Changes to a nanobody directed at a SnoaL-like protein

The target was a SnoaL-like domain-containing protein from Paenibacillaceae, and the sequence used may represent just one domain of it. The site took in several helices, the strands of a sheet and a neighbouring loop.

Target sequence: MMSREMKDMIDSYVQAYNTFDIEGMMSFLHDDITFRNIAGGEITTQTQGIQQFRELAQQSAAMFAVRCQTITGYNMSDNCIEVGITYTGTFAVDLPNGYKSGERLELTGTSKFKIADDKIILIEDYS

Starting nanobody: EVQLVESGGGLVQPGGSLRLSCAASGVTSSNSTMGWFRQAPGKGREFVATHLLTRFIDRTNYADSVKGRFTISRDNAGNSVYLQMNSLRAEDTAVYYCLFSTFTSLNPPLPLDYWGQGTQVTVSS

Predicted starting complex, target first:
């Protein structure tokens, strides 16, 4: 896949994300997608297959009233694109960890996307 | 690896005081909650106190049952949390668990909770 096509795909995925369009997000994903979150060098969350990832995405979306990923940079290679991301969101509910509805979450990190068969087959988040 | 190391539990008479400590290692998030939950025999784990620290929020919260008697504090680096327990009562008897909670994922953001092994507090004459 050409670098411009990969960038456009990731930009479109993020746009679906920011508008709470869960099925729009899934439309870019390979059925065999792997998701991993890596914090401090350890895998803290992993899903395998599009159904598990959909469930995870639905769970997280329900916590937020407003959310926005902003891509701060791209680093592309063969079938791989890494992006810097700033996340901002506003909680829809009170959480047991002390956040209250209407309060802001701000996160930064990088995400690695791999492409196979013109679909996203891997998402790894690093923080 | 993330580890939470708790200390300060023990046996104390009613009206006495204890100070619990918890040190977190292996953590890399700047947006975090540290706090204390407790579990008495035959009961579920119950909220005691939390300290939420982010760029925008610096807030403590207490269960109604401990307000005025317990004080949560956190060191400047944010990796250690303390619970000063004064005016202890028999109903405070429980295993006290340290919590470290953060958000680490981006696609999507998810809570990530780590718990300590627990430290026993027994209030008995």
């Amino acid at each position: 896949m050409m670098s411009r096509e990969m960038k456009d795909m990731i930009d479109s995925y993020v746009q679906a994300y920011n508008t709470f369009d869960i099925e729009g997000m899934m439309s870019f994903l390979h059925d065999d997608i792997t998701f991993r979150n890596i914090a401090g060098g350890e895998i803290t969350t992993q899903t395998q297959g599009i159904q598990q990832f959909r469930e995870l995405a639905q769970q997280s979306a329900a916590m937020f009233a407003v959310r926005c990923q902003t891509i701060t940079g791209y680093n592309m290679s063969d079938n791989c694109i890494e992006v810097g991301i700033t996340y901002t969101g506003t909680f829809a509910v009170d959480l047991p960890n002390g956040y209250k509805s209407g309060e802001r979450l701000e996160l930064t990190g990088t995400s690695k996307f791999k492409i196979a068969d013109d679909k996203i087959i891997l998402i790894e988040d690093y923080s | 690896e993330v580890q939470l190391v708790e200390s300060g539990g023990g046996l104390v008479q009613p009206g006495g005081s204890l100070r619990l400590s918890c040190a977190a290692s292996g953590v890399t998030s700047s947006n975090s909650t540290m706090g204390w939950f407790r579990q008495a025999p035959g009961k579920g784990r119950e909220f005691v106190a939390t300290h939420l620290l982010t760029r925008f929020i610096d807030r403590t919260n207490y269960a109604d049952s401990v307000k005025g008697r317990f004080t949560i504090s956190r060191d400047n680096a944010g990796n250690s949390v303390y619970l000063q327990m004064n005016s202890l009562r028999a109903e405070d008897t429980a295993v006290y668990y340290c919590l470290f909670s953060t958000f680490t994922s981006l696609n999507p953001p998810l809570p990530l909770d780590y718990w300590g092994q627990g430290t026993q507090v027994t209030v008995s004459s």

Every structure and outcome here reflects a computational prediction of the interface, and none was measured in the laboratory. Numbering is sequential along each chain, with no antibody scheme applied, and residues belong to the nanobody unless assigned to the target.

In the starting model, CDR3 lay against both helices and strands, while CDR1 and CDR2 met the target between its N97 and E106. Each round was built on the best design so far, the baseline, and compared with it.

1. P108R replaced a CDR3 proline that rested against the target's helical L56 and S60. The variant was predicted to bind worse and was dropped. The arginine reached target F35, F53 and A57, hydrogen-bonded to target Y13 and formed a salt bridge with target D125. Those additions may not have repaid the cost of stripping water from a charged group in largely hydrophobic surroundings.

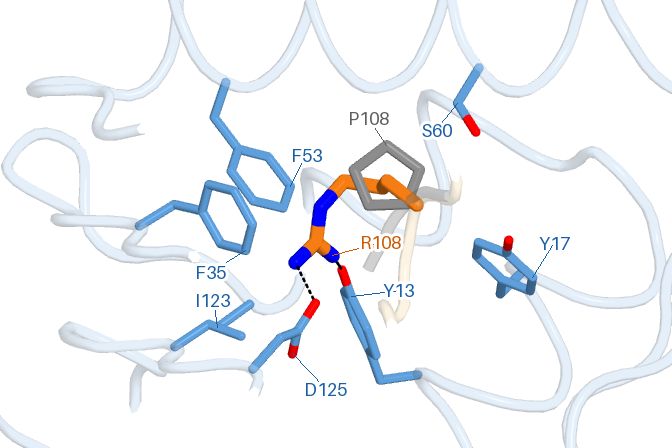
P108R, with the old side chain in gray, the new one in orange and target residues, including Y13, F35, F53 and D125, in blue. Here and below, any dashes link polar atoms that lie close in one sampled model; the text goes by what most predictions agree on, which may be fewer bonds.

2. L106Y changed a leucine that lay on target I85, G109 and D125, its backbone hydrogen-bonded to target Y17, Q69 and D125. This design was predicted to bind better and became the baseline. Tyrosine kept those interactions, added contact with target L107 and T110, and bonded to the backbone of target Y126. A flat ring with a polar tip probably suited these strands, covering more of them while also engaging their main chain.

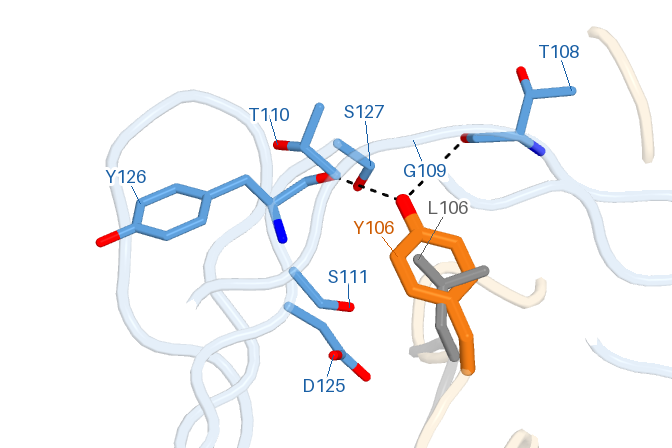
L106Y beside target G109, T110, D125 and Y126.

3. In CDR2, R59W exchanged an arginine that made a salt bridge with target E103 and a hydrogen bond to the backbone of target G98. Predicted binding was far worse, so the arginine stayed. Tryptophan leaned on target K100 and E103 but reproduced neither polar interaction, and I57 lost touch with target Y99. This edge of the site seemed to need charge and hydrogen bonding more than bulk.

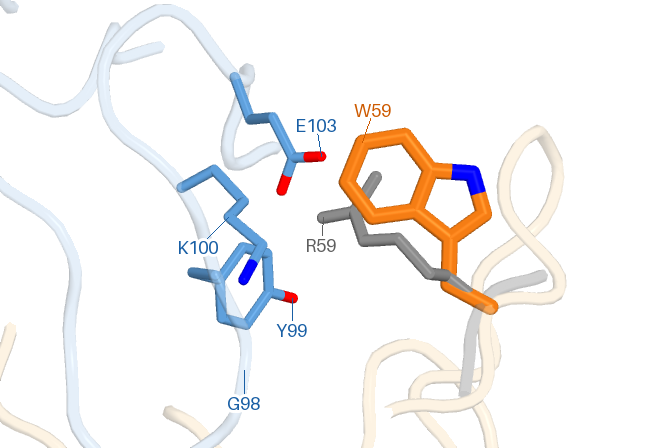
R59W with target G98, Y99, K100 and E103.

4. F103V shortened a CDR3 side chain nestled among target F91, Y99, L105 and L107. The resulting nanobody was predicted to bind far worse and was set aside. Of those four partners, valine reached only L105. Although still hydrophobic, it was probably too short to span the patch and meet its aromatic rings.

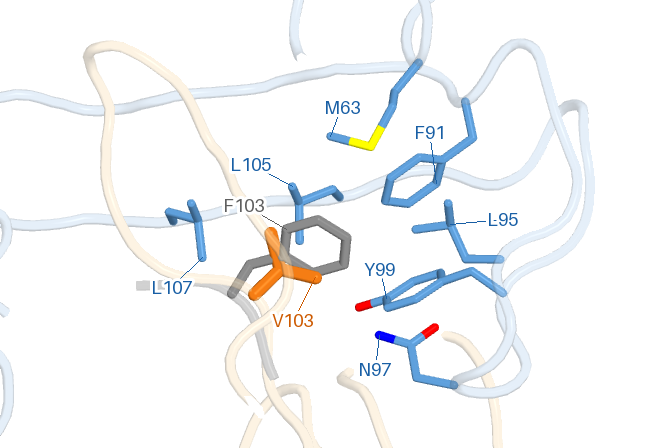
F103V among target F91, Y99, L105 and L107.

5. S105R/L110Q altered a serine that touched target N37 and hydrogen-bonded to target D125, along with a leucine lying against target L56, Q59 and S60. The pair was predicted to bind far worse, and neither change was kept. Arginine made a salt bridge with target D125 and bonds to target Q69 and S111, while glutamine only grazed the helix. The backbone of Y106 lost its bond to target Y17. Crowding of the polar network or loss of helix packing could each have been responsible.

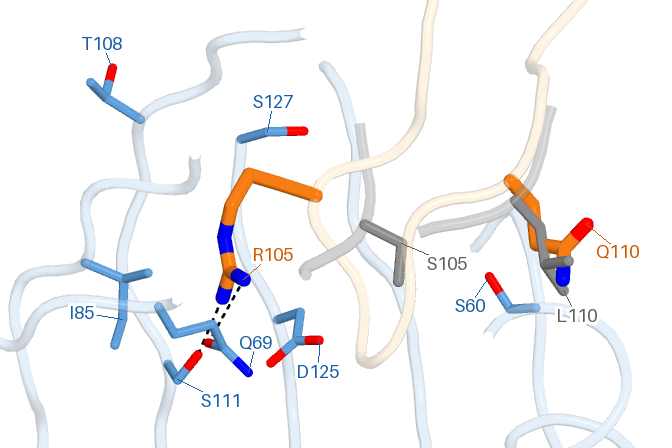
S105R/L110Q with target S60, Q69, S111 and D125.

6. In CDR1, T33V replaced a threonine that sat against target N97 and hydrogen-bonded to its backbone. The model had this variant binding worse, and threonine was retained. Valine preserved the contact but not the bond. Because the two side chains are nearly the same shape, the missing hydroxyl was the likeliest cause.

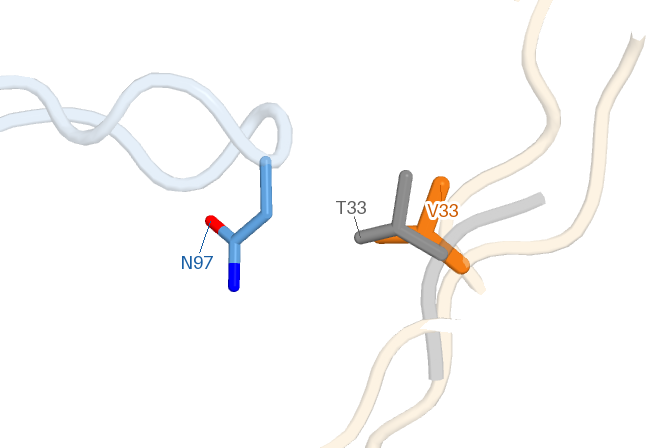
T33V next to target N97.

7. T104M/P111L changed a threonine that bonded to target N37 and touched target A39, and a proline resting on target M63. Together they were predicted to bind better, and both joined L106Y in the baseline. Methionine gave up the hydrogen bond and lay against target A39 and S127, while leucine met target N97. F103 also picked up target M63 and L95. The longer nonpolar side chains may have seated CDR3 more snugly, though their contributions could not be separated.

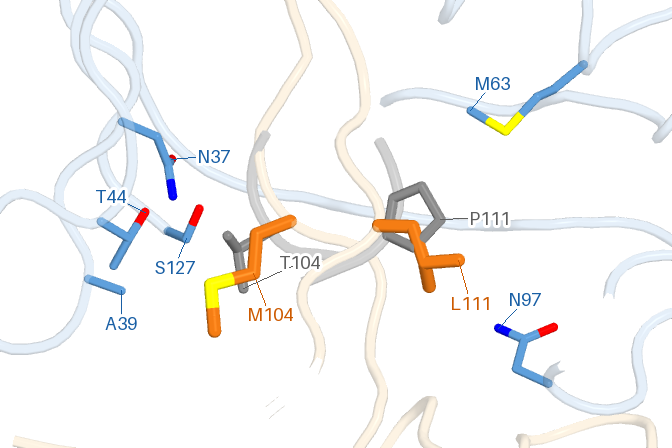
T104M/P111L with target N37, A39, M63, N97 and S127.

8. F56V/S101G trimmed a CDR2 phenylalanine lying across target R104 and E106, and a CDR3 serine that just brushed target N97. Binding was predicted to be worse, leaving the baseline as it was. Neither new residue held a consistent contact with the target. The ring had probably been useful cover for those two long side chains, but glycine might also have loosened CDR3.

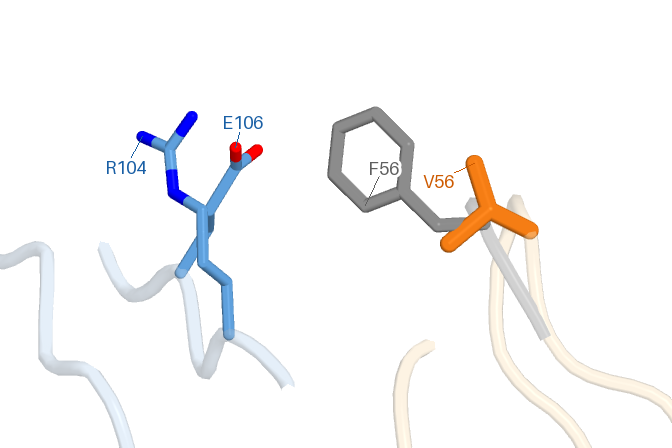
F56V beside target R104 and E106.

9. F103I/P108L changed the phenylalanine, then in contact with target M63, F91, L95, Y99, L105 and L107, and the proline on target L56 and S60. This combination was predicted to bind better and was carried forward. Isoleucine held target F91, Y99 and L105, including the two aromatics that valine had lost. Leucine settled among target F35, F53, L56 and A57, and S30 gained a bond to the backbone of target E106. Filling that hydrophobic pocket with an uncharged side chain was a plausible source of the gain, but neither change was made alone.

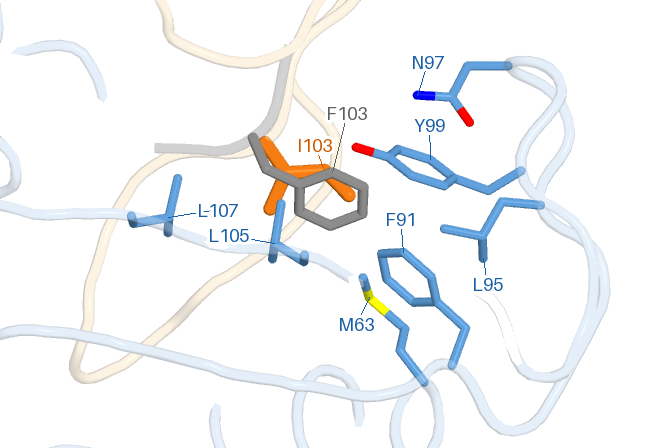
F103I among target M63, F91, Y99 and L105.

10. L108F put a ring in place of the leucine contacting target F35, F53, L56 and A57. It was predicted to bind worse, and leucine stayed. Phenylalanine kept the same neighbours and added target S60, but N107 lost its bond to target Q69, as did S30 to target E106. The larger, stiffer side chain may have fitted only by nudging the rest of the nanobody.

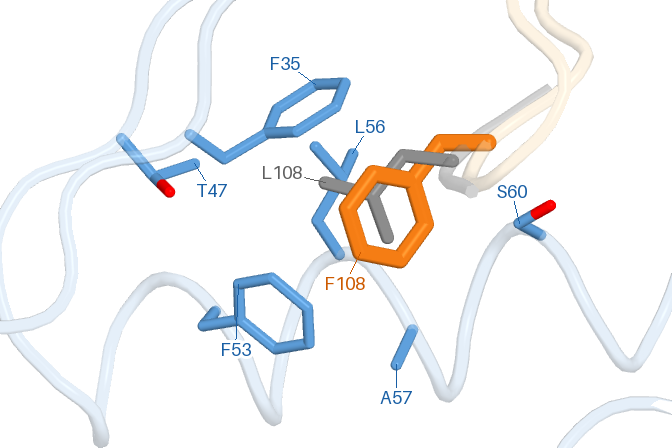
L108F with target F35, F53, L56, A57 and S60.

11. L52I/P109S changed a CDR2 leucine on target G98 and Y99, and a proline that lay against target F64 and Y87 with its backbone bonded to target S60. The prediction was for worse binding, so both were discarded. Serine hydrogen-bonded to target Y17, S60 and Y87, while isoleucine retained only target Y99. The new bonds perhaps failed to make up for proline's rigidity and nonpolar surface, although the CDR2 change could also have contributed.

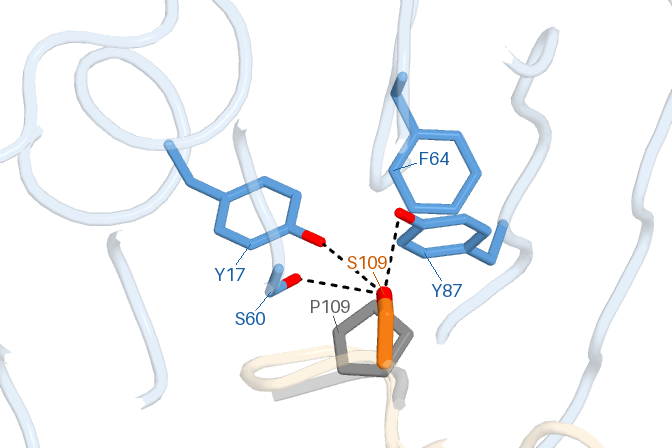
P109S with target Y17, S60, F64 and Y87.

12. R59W/I103F replaced the arginine bonded to target G98 and E103, and returned phenylalanine to the position where isoleucine touched target F91, Y99 and L105. The design was predicted to bind far worse and was not kept. It could not be placed reliably on the target, so contacts offered no explanation. R59W was the likelier culprit, given its effect alone in round 3 and the presence of F103 in earlier baselines.

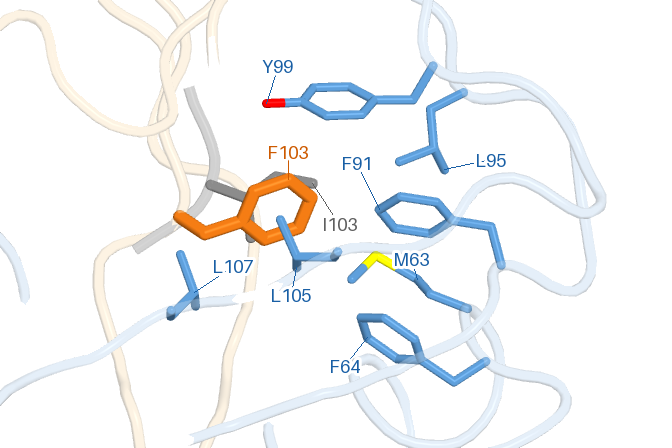
I103F with target F91, L95, Y99 and L105.

13. I57T/S101G altered a CDR2 isoleucine lying on target Y99 and E103, together with the serine at the fringe of target N97. This pair was predicted to bind worse, and the baseline stood. Threonine made only glancing contact with target E103, and glycine had no lasting partner. Lost packing against the tyrosine was a reasonable explanation, but S101G was shared with round 8 and could have carried a cost in both.

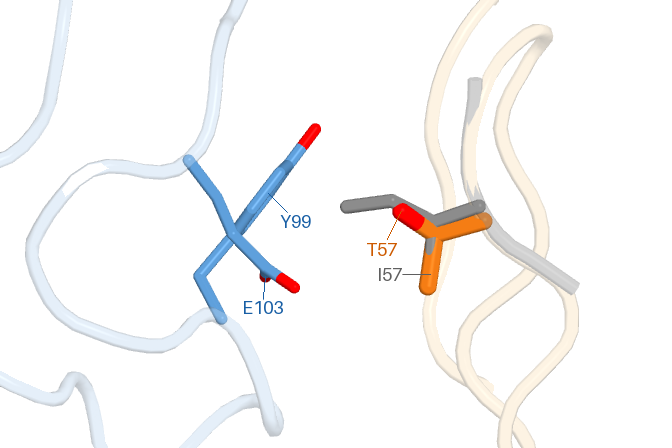
I57T beside target Y99 and E103.

14. L108D/L110W exchanged two leucines, the first among target F35, F53, L56 and A57, the second along target L56, Q59 and S60. Modelled binding was far worse, and both leucines remained. Aspartate stayed in the pocket without reaching target F35, while tryptophan merely skimmed target M63. N107 also lost its bond to target S111. An unpaired charge among nonpolar residues was probably costly, and the lost helix contact may have added to the penalty.

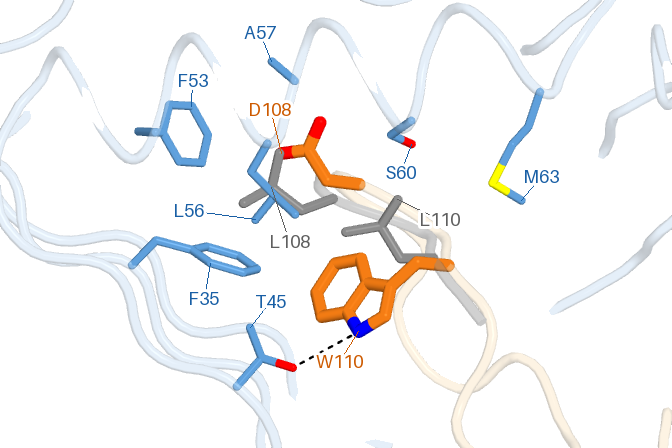
L108D/L110W with target F35, F53, L56, S60 and M63.

15. S105F/Y106H changed the serine bonded to target D125 and the tyrosine that spread over the sheet, by then bonding to the backbones of target T108 and Y126. The variant was predicted to bind far worse and was rejected. Phenylalanine lay against target F64, Y87 and L107, with no bond to the aspartate. Histidine kept main-chain bonds to target Y17 and Q69 but packed only against target D125. Both changes eroded the network around that aspartate, which likely mattered alongside the reduced coverage of the sheet.

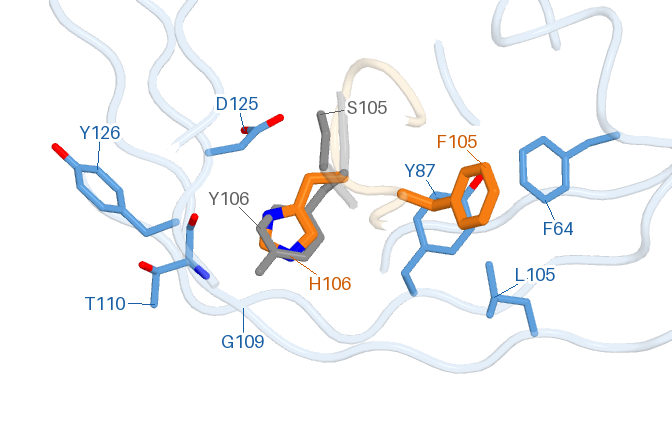
S105F/Y106H with target F64, Y87, G109, D125 and Y126.

16. L108S put a small polar residue in place of the leucine among target F35, F53, L56 and A57. It was predicted to bind worse, so leucine was kept. Serine touched only target F35 and L56, and the bonds from N107 to target Y13 and from the P109 backbone to target S60 disappeared. An underfilled pocket presumably left the adjoining residues less well supported.

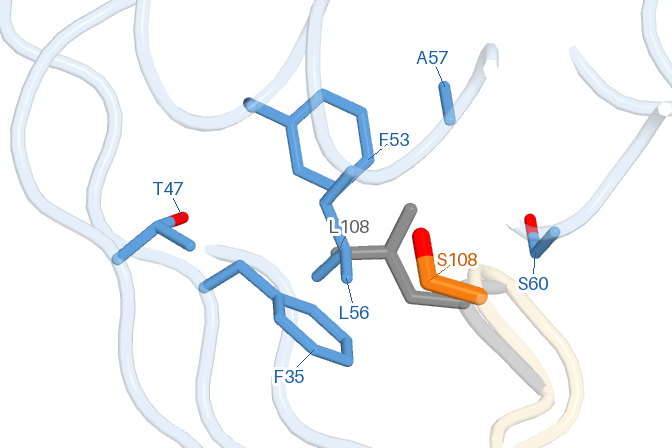
L108S with target F35, F53, L56 and A57.

The best design was the one from round 9, carrying F103I/T104M/L106Y/P108L/P111L, all in CDR3. It was predicted to bind far better than the starting nanobody, and its interface was modelled with confidence.

Final nanobody: EVQLVESGGGLVQPGGSLRLSCAASGVTSSNSTMGWFRQAPGKGREFVATHLLTRFIDRTNYADSVKGRFTISRDNAGNSVYLQMNSLRAEDTAVYYCLFSTIMSYNLPLLLDYWGQGTQVTVSS

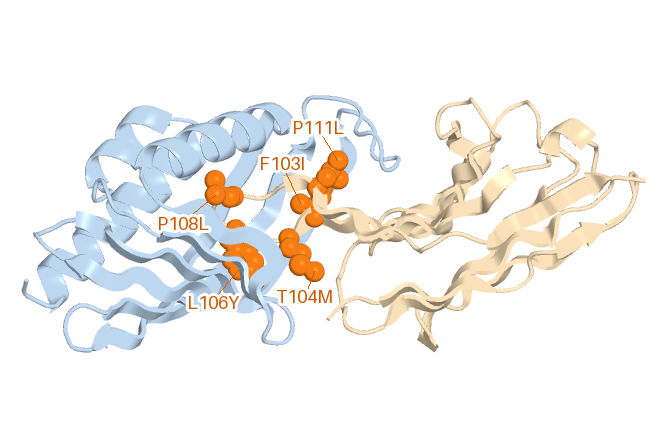
The final complex, with the target in pale blue, the nanobody in pale orange and the side chains that differ from the start as orange spheres.

The predictions favored a CDR3 with well-fitted hydrophobic side chains around a polar core. That core comprised S105, Y106 and N107, all bonded to target D125, with the tyrosine also covering the sheet. Position 108 did best with leucine against target F35 and F53, and position 103 needed the reach of isoleucine or phenylalanine to meet target F91 and Y99. M104 and L111 were favored as a pair. Outside CDR3, the models preferred a hydroxyl at 33 for the backbone of target N97, and arginine at 59 for target G98 and E103. Keeping L52, F56, I57, P109 and L110 was also favored, though that evidence came only from paired changes.

The predictions argued against a charged, small polar or aromatic residue at 108, a side chain as short as valine at 103, and nonpolar replacements for T33 or R59. Less directly, they also disfavored bulk at 105. Extra contacts alone did not ensure better predicted binding, particularly when they came at the expense of existing hydrogen bonds.